Side chain choices for a minibinder against a DUF1273 family protein

The target is a DUF1273 family protein from Rikenellaceae, or possibly one domain of it: MIPDPCTTVAFTGHRTYCGEASAALAAAIRGLHAHGFRTFLCGMAVGFDLAAAEAVLELRDSLPGLRLVAVVPFGGQEARFSHADRARYRAAMASADDAVVLSPVYHAGCYAVRNNYLVDHASLLVAWYDGSPGGTRHTVFRALRRGLEFVNLHPQRAGVALTEPTLF

The starting binder has 76 residues: GLIEALMLADEVAQSAGEHGEAISKLSYEEQIEKLEYYISIMKKAIAAFEDEDVAEFHRELLSDLEEFYNKVVASQ

This is the structural model for those sequences.
């Protein structure tokens, strides 16, 4: 099913996320549901993505119409995850309401294609973004350029204010 | 091989901040070697892209890598 962007949220965040914003993430999902958002797109990377997927699934029983849609860059991406992250990934995939697998196999650039797909099919981005360079910054900047509403859960970068990129 | 280098370039692009922090903790010579390698594989990956939005993202990261490299060289 092609999601309606007007009621669709995308997640992005760093792979180093370890649960720092669990309460804020749950509150954001509840608040967005109260404002009519239903479909939540998740790129299914380790870190923030998996935590966000799990948060949606946990809240789905209490929030009518809440849906998790997994957007996977290529089939089998979890093969290189740790045992623990692979188990989390597979559980979330088994429970997700839908999945979009963008490629049957790995190809160079597939993660960036996945990031662009998330932004292109949503109207709001929920992020855990600390300002550092990488895929999360790319997704945030694309979202802002395309006029998506932006919510950042990271304590040092909350809101929509952006500074110059940090250097490597 | 080549596929492993392209996969590393994708990983570096997605987690550039984490990789940059790790590099900053290395010796000068190790920083130079790592940065030259990352720049090399990023150029190879960019040459393979057909999607201009994907290519532009990676060129921005390549520019960031080259700036970091120049700062390390200048720090002697």

The binder's first helix lies against target Y106 through Y111. Its second helix meets target T16 and P133, while its fourth runs from target A112 and H138 to F168. Target arginines R15, R137 and R142 add positive charge.

All effects on binding described here, like the structures, are computed predictions rather than laboratory measurements. Each variant is built on and compared with the working design, initially the starting binder, and its mutations are kept only if it comes out ahead. Mutations always refer to the binder.

Problem: What does I3L+A13L do? Binder I3 has no steady contact, and A13 shares a backbone hydrogen bond with target G135.

Solution: The variant comes out far behind in the prediction, with no reliable placement on the target. Leucine may crowd the close backbone approach at 13, though neither mutation is tested alone.

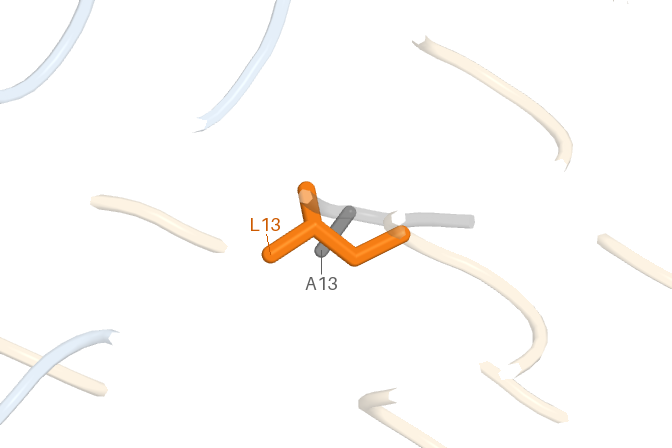
A13L overlaid on the earlier pose, with the old side chain gray and the new orange; target residues, blue elsewhere, are too distant to appear. In every panel, a dashed line is a polar contact in that particular model; the text goes by what most predictions agree on, which may be fewer bonds.

Problem: Binder L6 touches target A108 and bonds to Y106 through its backbone, while binder F57 rests on target A112, G134 and H138. How does L6A+F57Y fare?

Solution: It falls far behind. Alanine only grazes target A108 and tyrosine loses G134, so both mutations may loosen the packing.

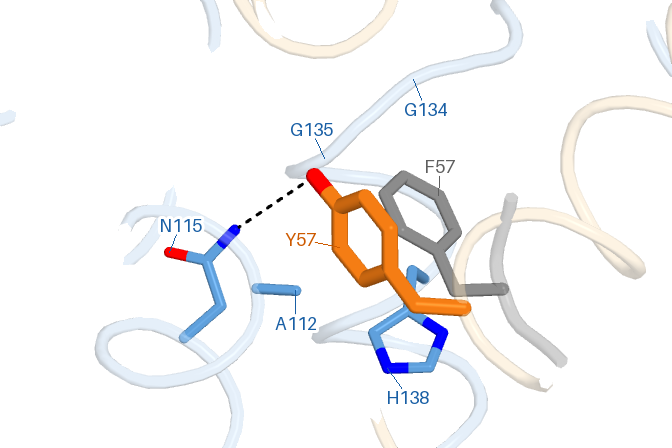
F57Y with target A112, G134 and H138.

Problem: What about Q14Y+F49N? Binder Q14 lies against target Y111 and hydrogen bonds to N115 and G135; binder F49 covers target A108 and G109.

Solution: The prediction puts this far behind, without a dependable pose. Bulk at a polar position or lost aromatic packing could be responsible.

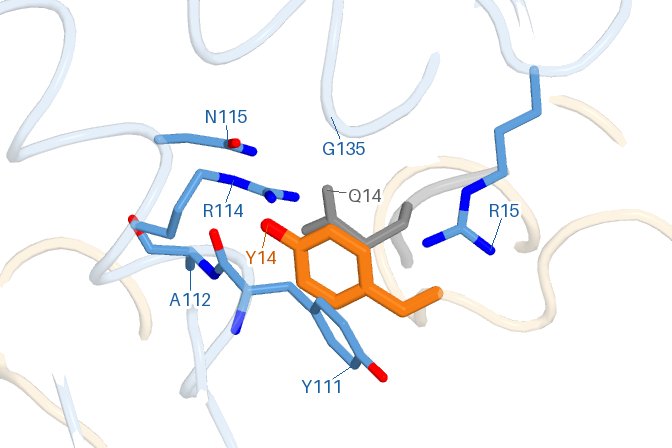
Q14Y overlaid on the earlier pose, near target Y111, N115 and G135.

Problem: I3V+F57H changes a residue with no steady partner and the ring against target A112, G134 and H138. What follows?

Solution: This pair finishes far behind. Histidine hydrogen bonds to target H138 but leaves A112 and G134, suggesting that a polar bond poorly replaces the broader packing.

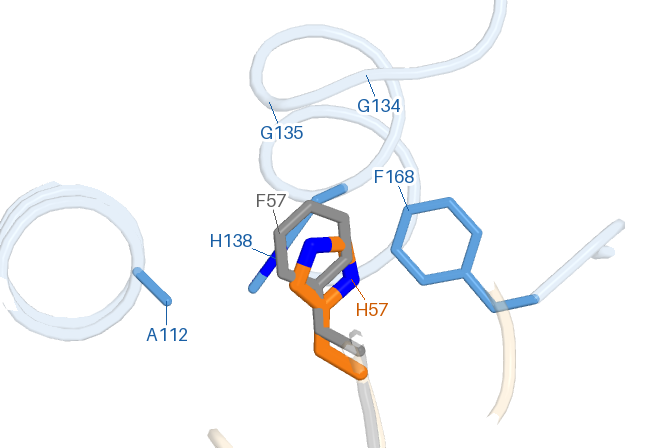
F57H beside target A112, G134 and H138.

Problem: Binder G20 skims target F168, and binder L65 leans on it. What happens with G20S+L65V?

Solution: It comes out behind. Both new residues contact target F168, so the contacts offer no clear explanation.

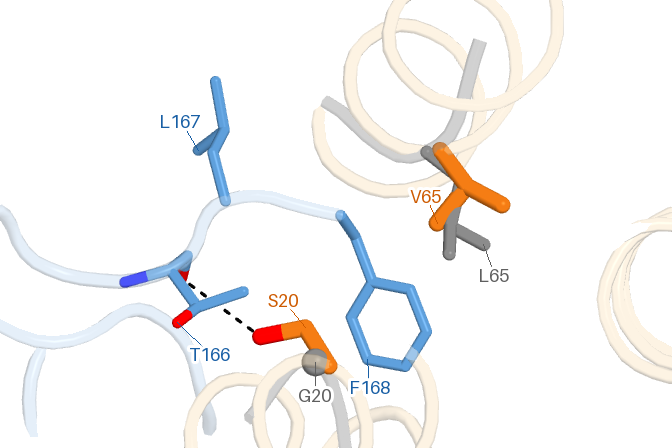
G20S+L65V with target T166, L167 and F168.

Problem: How does F57S+L61F compare, given that binder F57 meets target A112, G134 and H138, and binder L61 meets target F168?

Solution: It lands far behind. Serine retains only target H138, and the new phenylalanine just brushes L167. A ring at 61 apparently cannot substitute for one at 57.

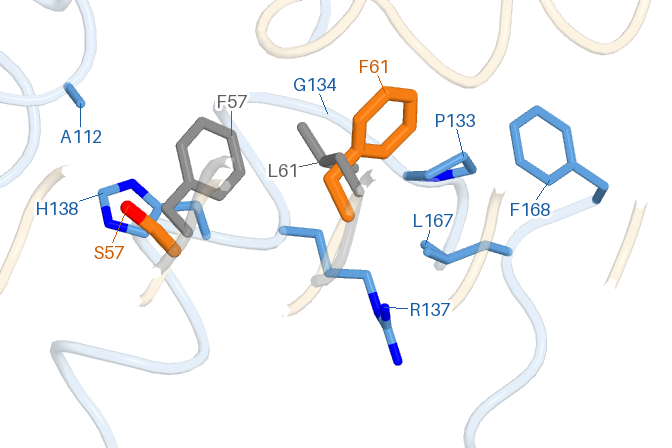
F57S+L61F among target A112, H138, L167 and F168.

Problem: Binder D10 hydrogen bonds to target Y106 and the G109 backbone, and binder A13 to target G135. Where does D10V+A13Q rank?

Solution: Far behind, with no trustworthy pose. Valine cannot make aspartate's side chain hydrogen bonds, and glutamine may be too large at 13.

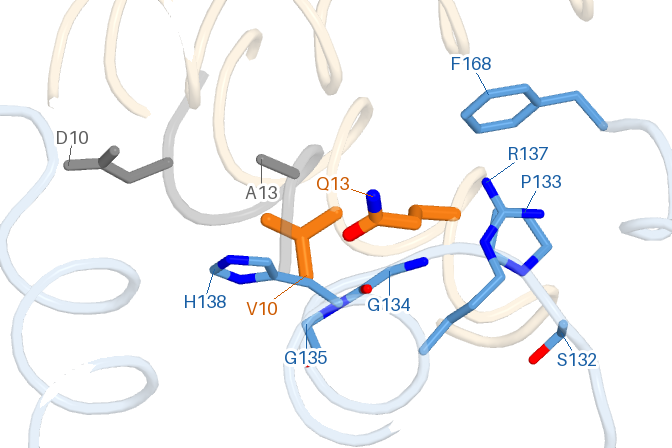
D10V+A13Q overlaid on the earlier pose, near target P133, G134 and G135.

Problem: What comes of G20R+F68M? Both original residues touch target F168, the glycine only faintly.

Solution: The variant trails the working design. Arginine reaches target P133, but methionine finds no steady partner, and binder A16 and D64 also leave target F168. Thinner packing there may contribute.

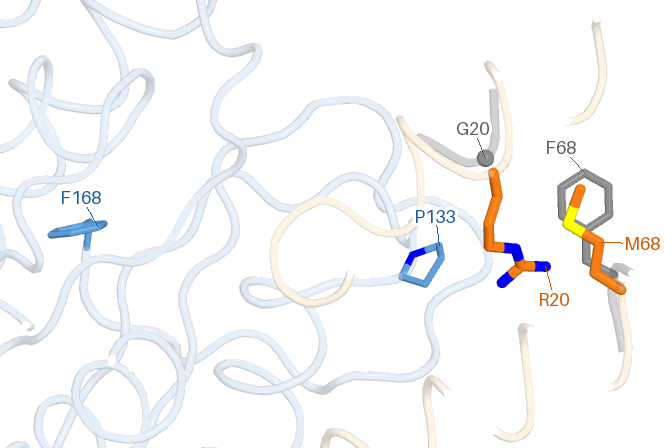
G20R+F68M with target P133 and F168.

Problem: Binder Q14 engages target Y111, N115 and G135, and binder F68 touches target F168. What does Q14D+F68Y change?

Solution: The prediction places it far behind. Those contacts persist, and aspartate even adds salt bridges to target R15 and R114. The contacts do not explain this, although burying a charge can be costly.

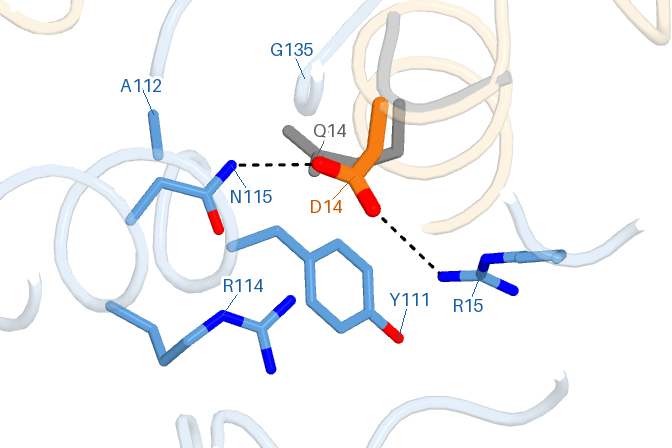
Q14D with target R15, Y111, R114 and N115.

Problem: Binder E11 hardly reaches target R15, while binder L61 sits against target F168. How does E11D+L61I do?

Solution: It comes out ahead and becomes the working design. Binder D11 forms a salt bridge with target R15, which also gains a hydrogen bond from binder S15. Isoleucine only grazes target G134 and R137. Engaging R15 plausibly helps, but the two mutations cannot be separated.

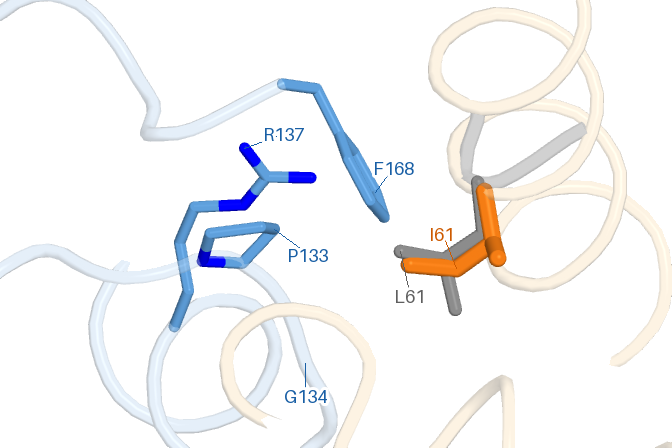
L61I near target G134, R137 and F168.

Problem: What about D10K+S15N? Binder D10 hydrogen bonds to target Y106 and G109, and binder S15 to target R15.

Solution: It drops far behind, and no convincing complex emerges. The likelier culprit is lysine, which puts a long, positive side chain in place of a short hydrogen bond acceptor.

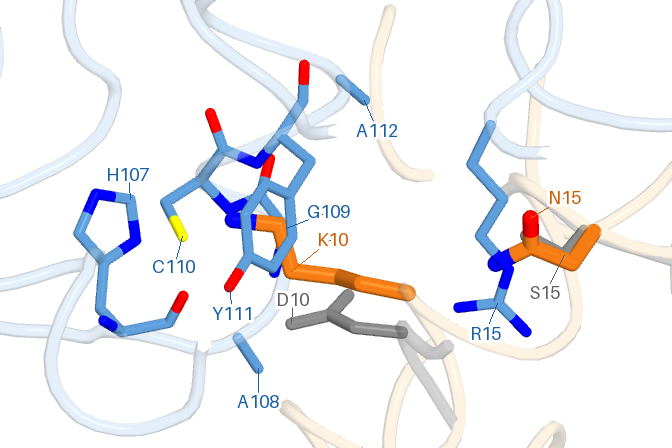
D10K+S15N overlaid on the earlier pose, near target R15, G109 and Y111.

Problem: Binder D11 and E18 both form salt bridges with target R15. What does D11N+E18L do?

Solution: The result is far behind, its placement uncertain. Both negative charges are gone, which probably leaves target R15 poorly matched.

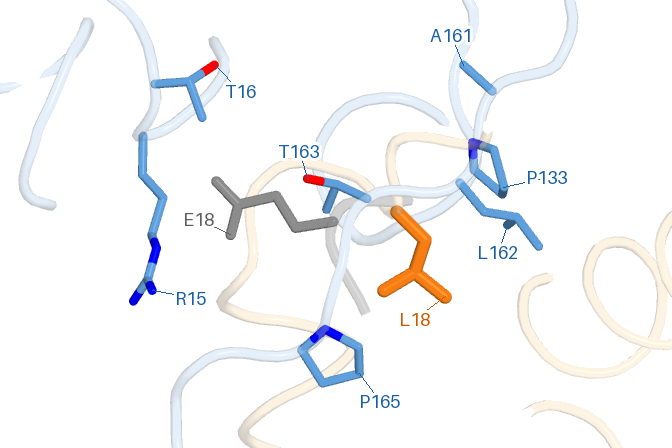
E18L with target R15, T16 and P133.

Problem: Binder A16 touches target P133, and binder D64 pairs with target R137. How does A16P+D64M compare?

Solution: It comes out about level and is not kept. Both new residues contact target P133, but the salt bridge and binder G17's backbone bond disappear. Gains and losses may cancel.

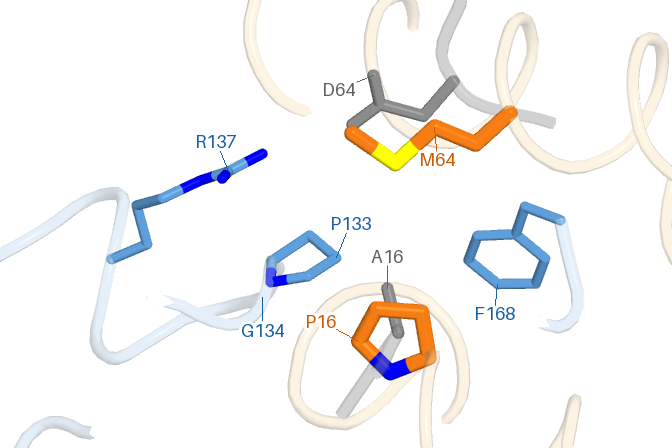
A16P+D64M with target P133, G134 and R137.

Problem: S15N+D64L alters a hydrogen bond partner of target R15 and the salt bridge partner of R137. What results?

Solution: The prediction puts it ahead, and both mutations join the working design. Asparagine keeps the bond to target R15 and adds packing. Leucine nestles against target P133, P165 and L167, and binder L65 and F68 also reach that L167. This nonpolar cluster may outweigh the lost salt bridge, though either mutation could contribute.

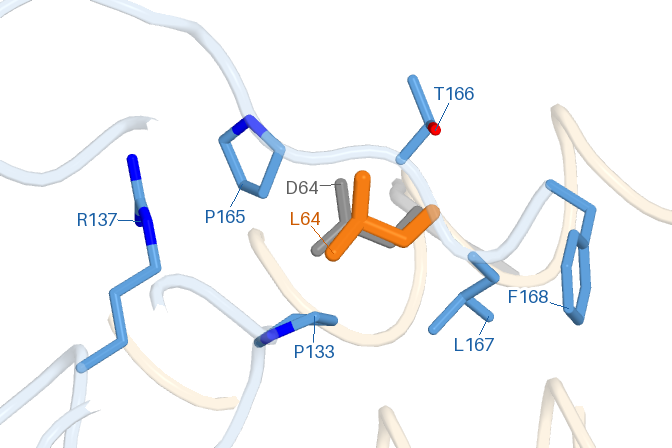
D64L among target P133, R137, P165 and L167.

Problem: Binder D11 pairs with target R15, and binder F57 still covers target A112, G134 and H138. Where does D11A+F57H land?

Solution: Far behind the working design. The binder shifts, alanine has no steady contact, and histidine keeps only target H138. Losing charge pairing and packing together probably unsettles the pose.

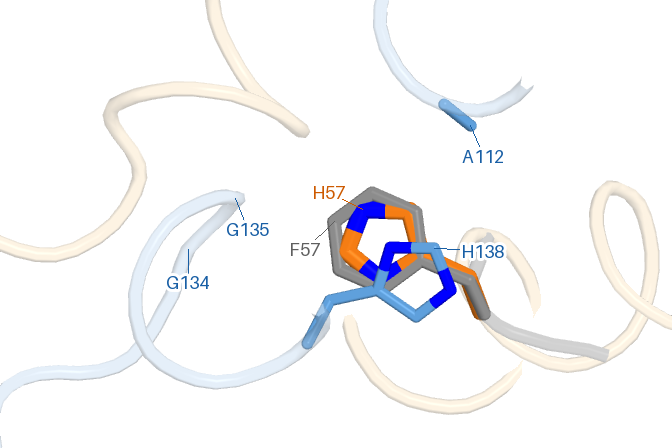
F57H near target A112, G134 and H138.

Problem: What happens with D10P+I61T? Binder D10 bonds to target Y106 and G109, while binder I61 lightly touches target G134.

Solution: This variant ends far behind. Proline preserves the packing but loses the hydrogen bonds, and threonine has no steady partner. Binder L6, M7 and D11 lose contacts too, as might follow if proline distorts the helix.

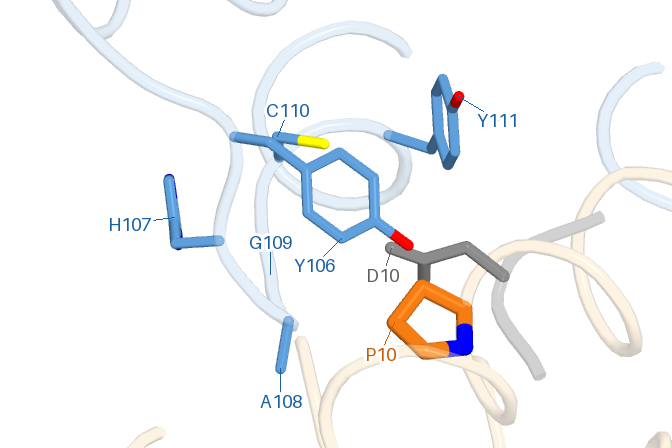
D10P with target Y106, A108, G109 and Y111.

Problem: Binder N15 hydrogen bonds to target R15, and binder F57 lies on target A112, G134 and H138. How does N15Y+F57Y fare?

Solution: It comes out behind. Binder Y57 bonds to the backbone of target G134 and G135 but leaves A112, while binder Y15 loses the bond to target R15. The new bonds seemingly do not repay those losses.

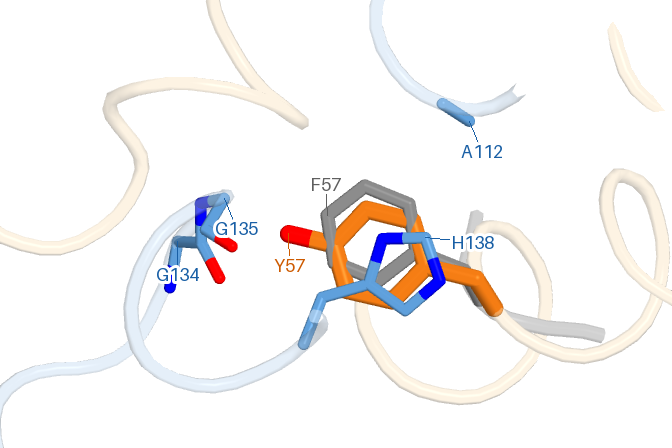
F57Y beside target A112, G134, G135 and H138.

Problem: Binder L6 and F49 both touch target A108, and also meet Y106 and G109 respectively. What does L6Y+F49S do?

Solution: It falls far behind, with no credible pose. Tyrosine may crowd this loop, while serine may leave it uncovered.

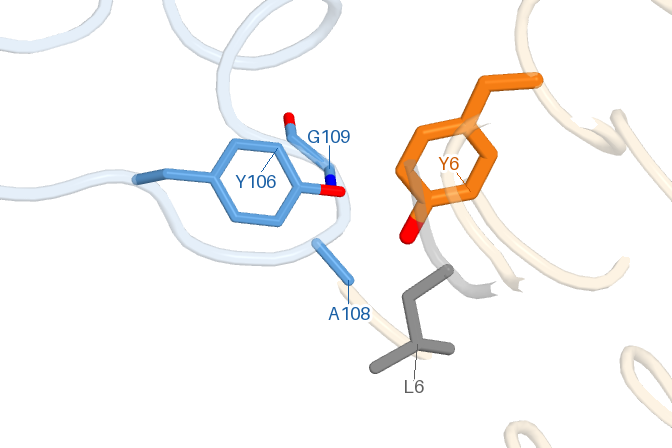
L6Y overlaid on the earlier pose, near target Y106, A108 and G109.

The best design carries E11D+S15N+L61I+D64L and comes out far ahead of the start, with a confidently predicted interface: GLIEALMLADDVAQNAGEHGEAISKLSYEEQIEKLEYYISIMKKAIAAFEDEDVAEFHREILSLLEEFYNKVVASQ

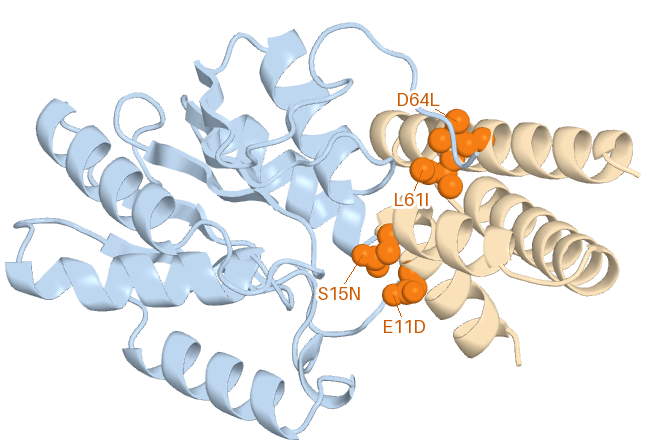
The final complex, with the target pale blue, the binder pale orange and side chains that differ from the start as orange spheres.

What does this target want? Because the mutations come in pairs, preferences at single positions are inferences. The predictions favor a short acceptor, binder D10, at target Y106 and G109, and neutral binder Q14 at target Y111 and N115. Around target R15, they favor the binder's acidic D11 and E18 alongside polar N15.

Elsewhere they favor nonpolar packing: binder L6 and F49 on target A108, binder F57 across target A112, G134 and H138, and binder L64, L65 and F68 around target L167. The changes to avoid, by the same predictions, are replacing binder D10 or Q14, enlarging A13, removing the acids facing target R15, and making binder position 57 smaller or more polar.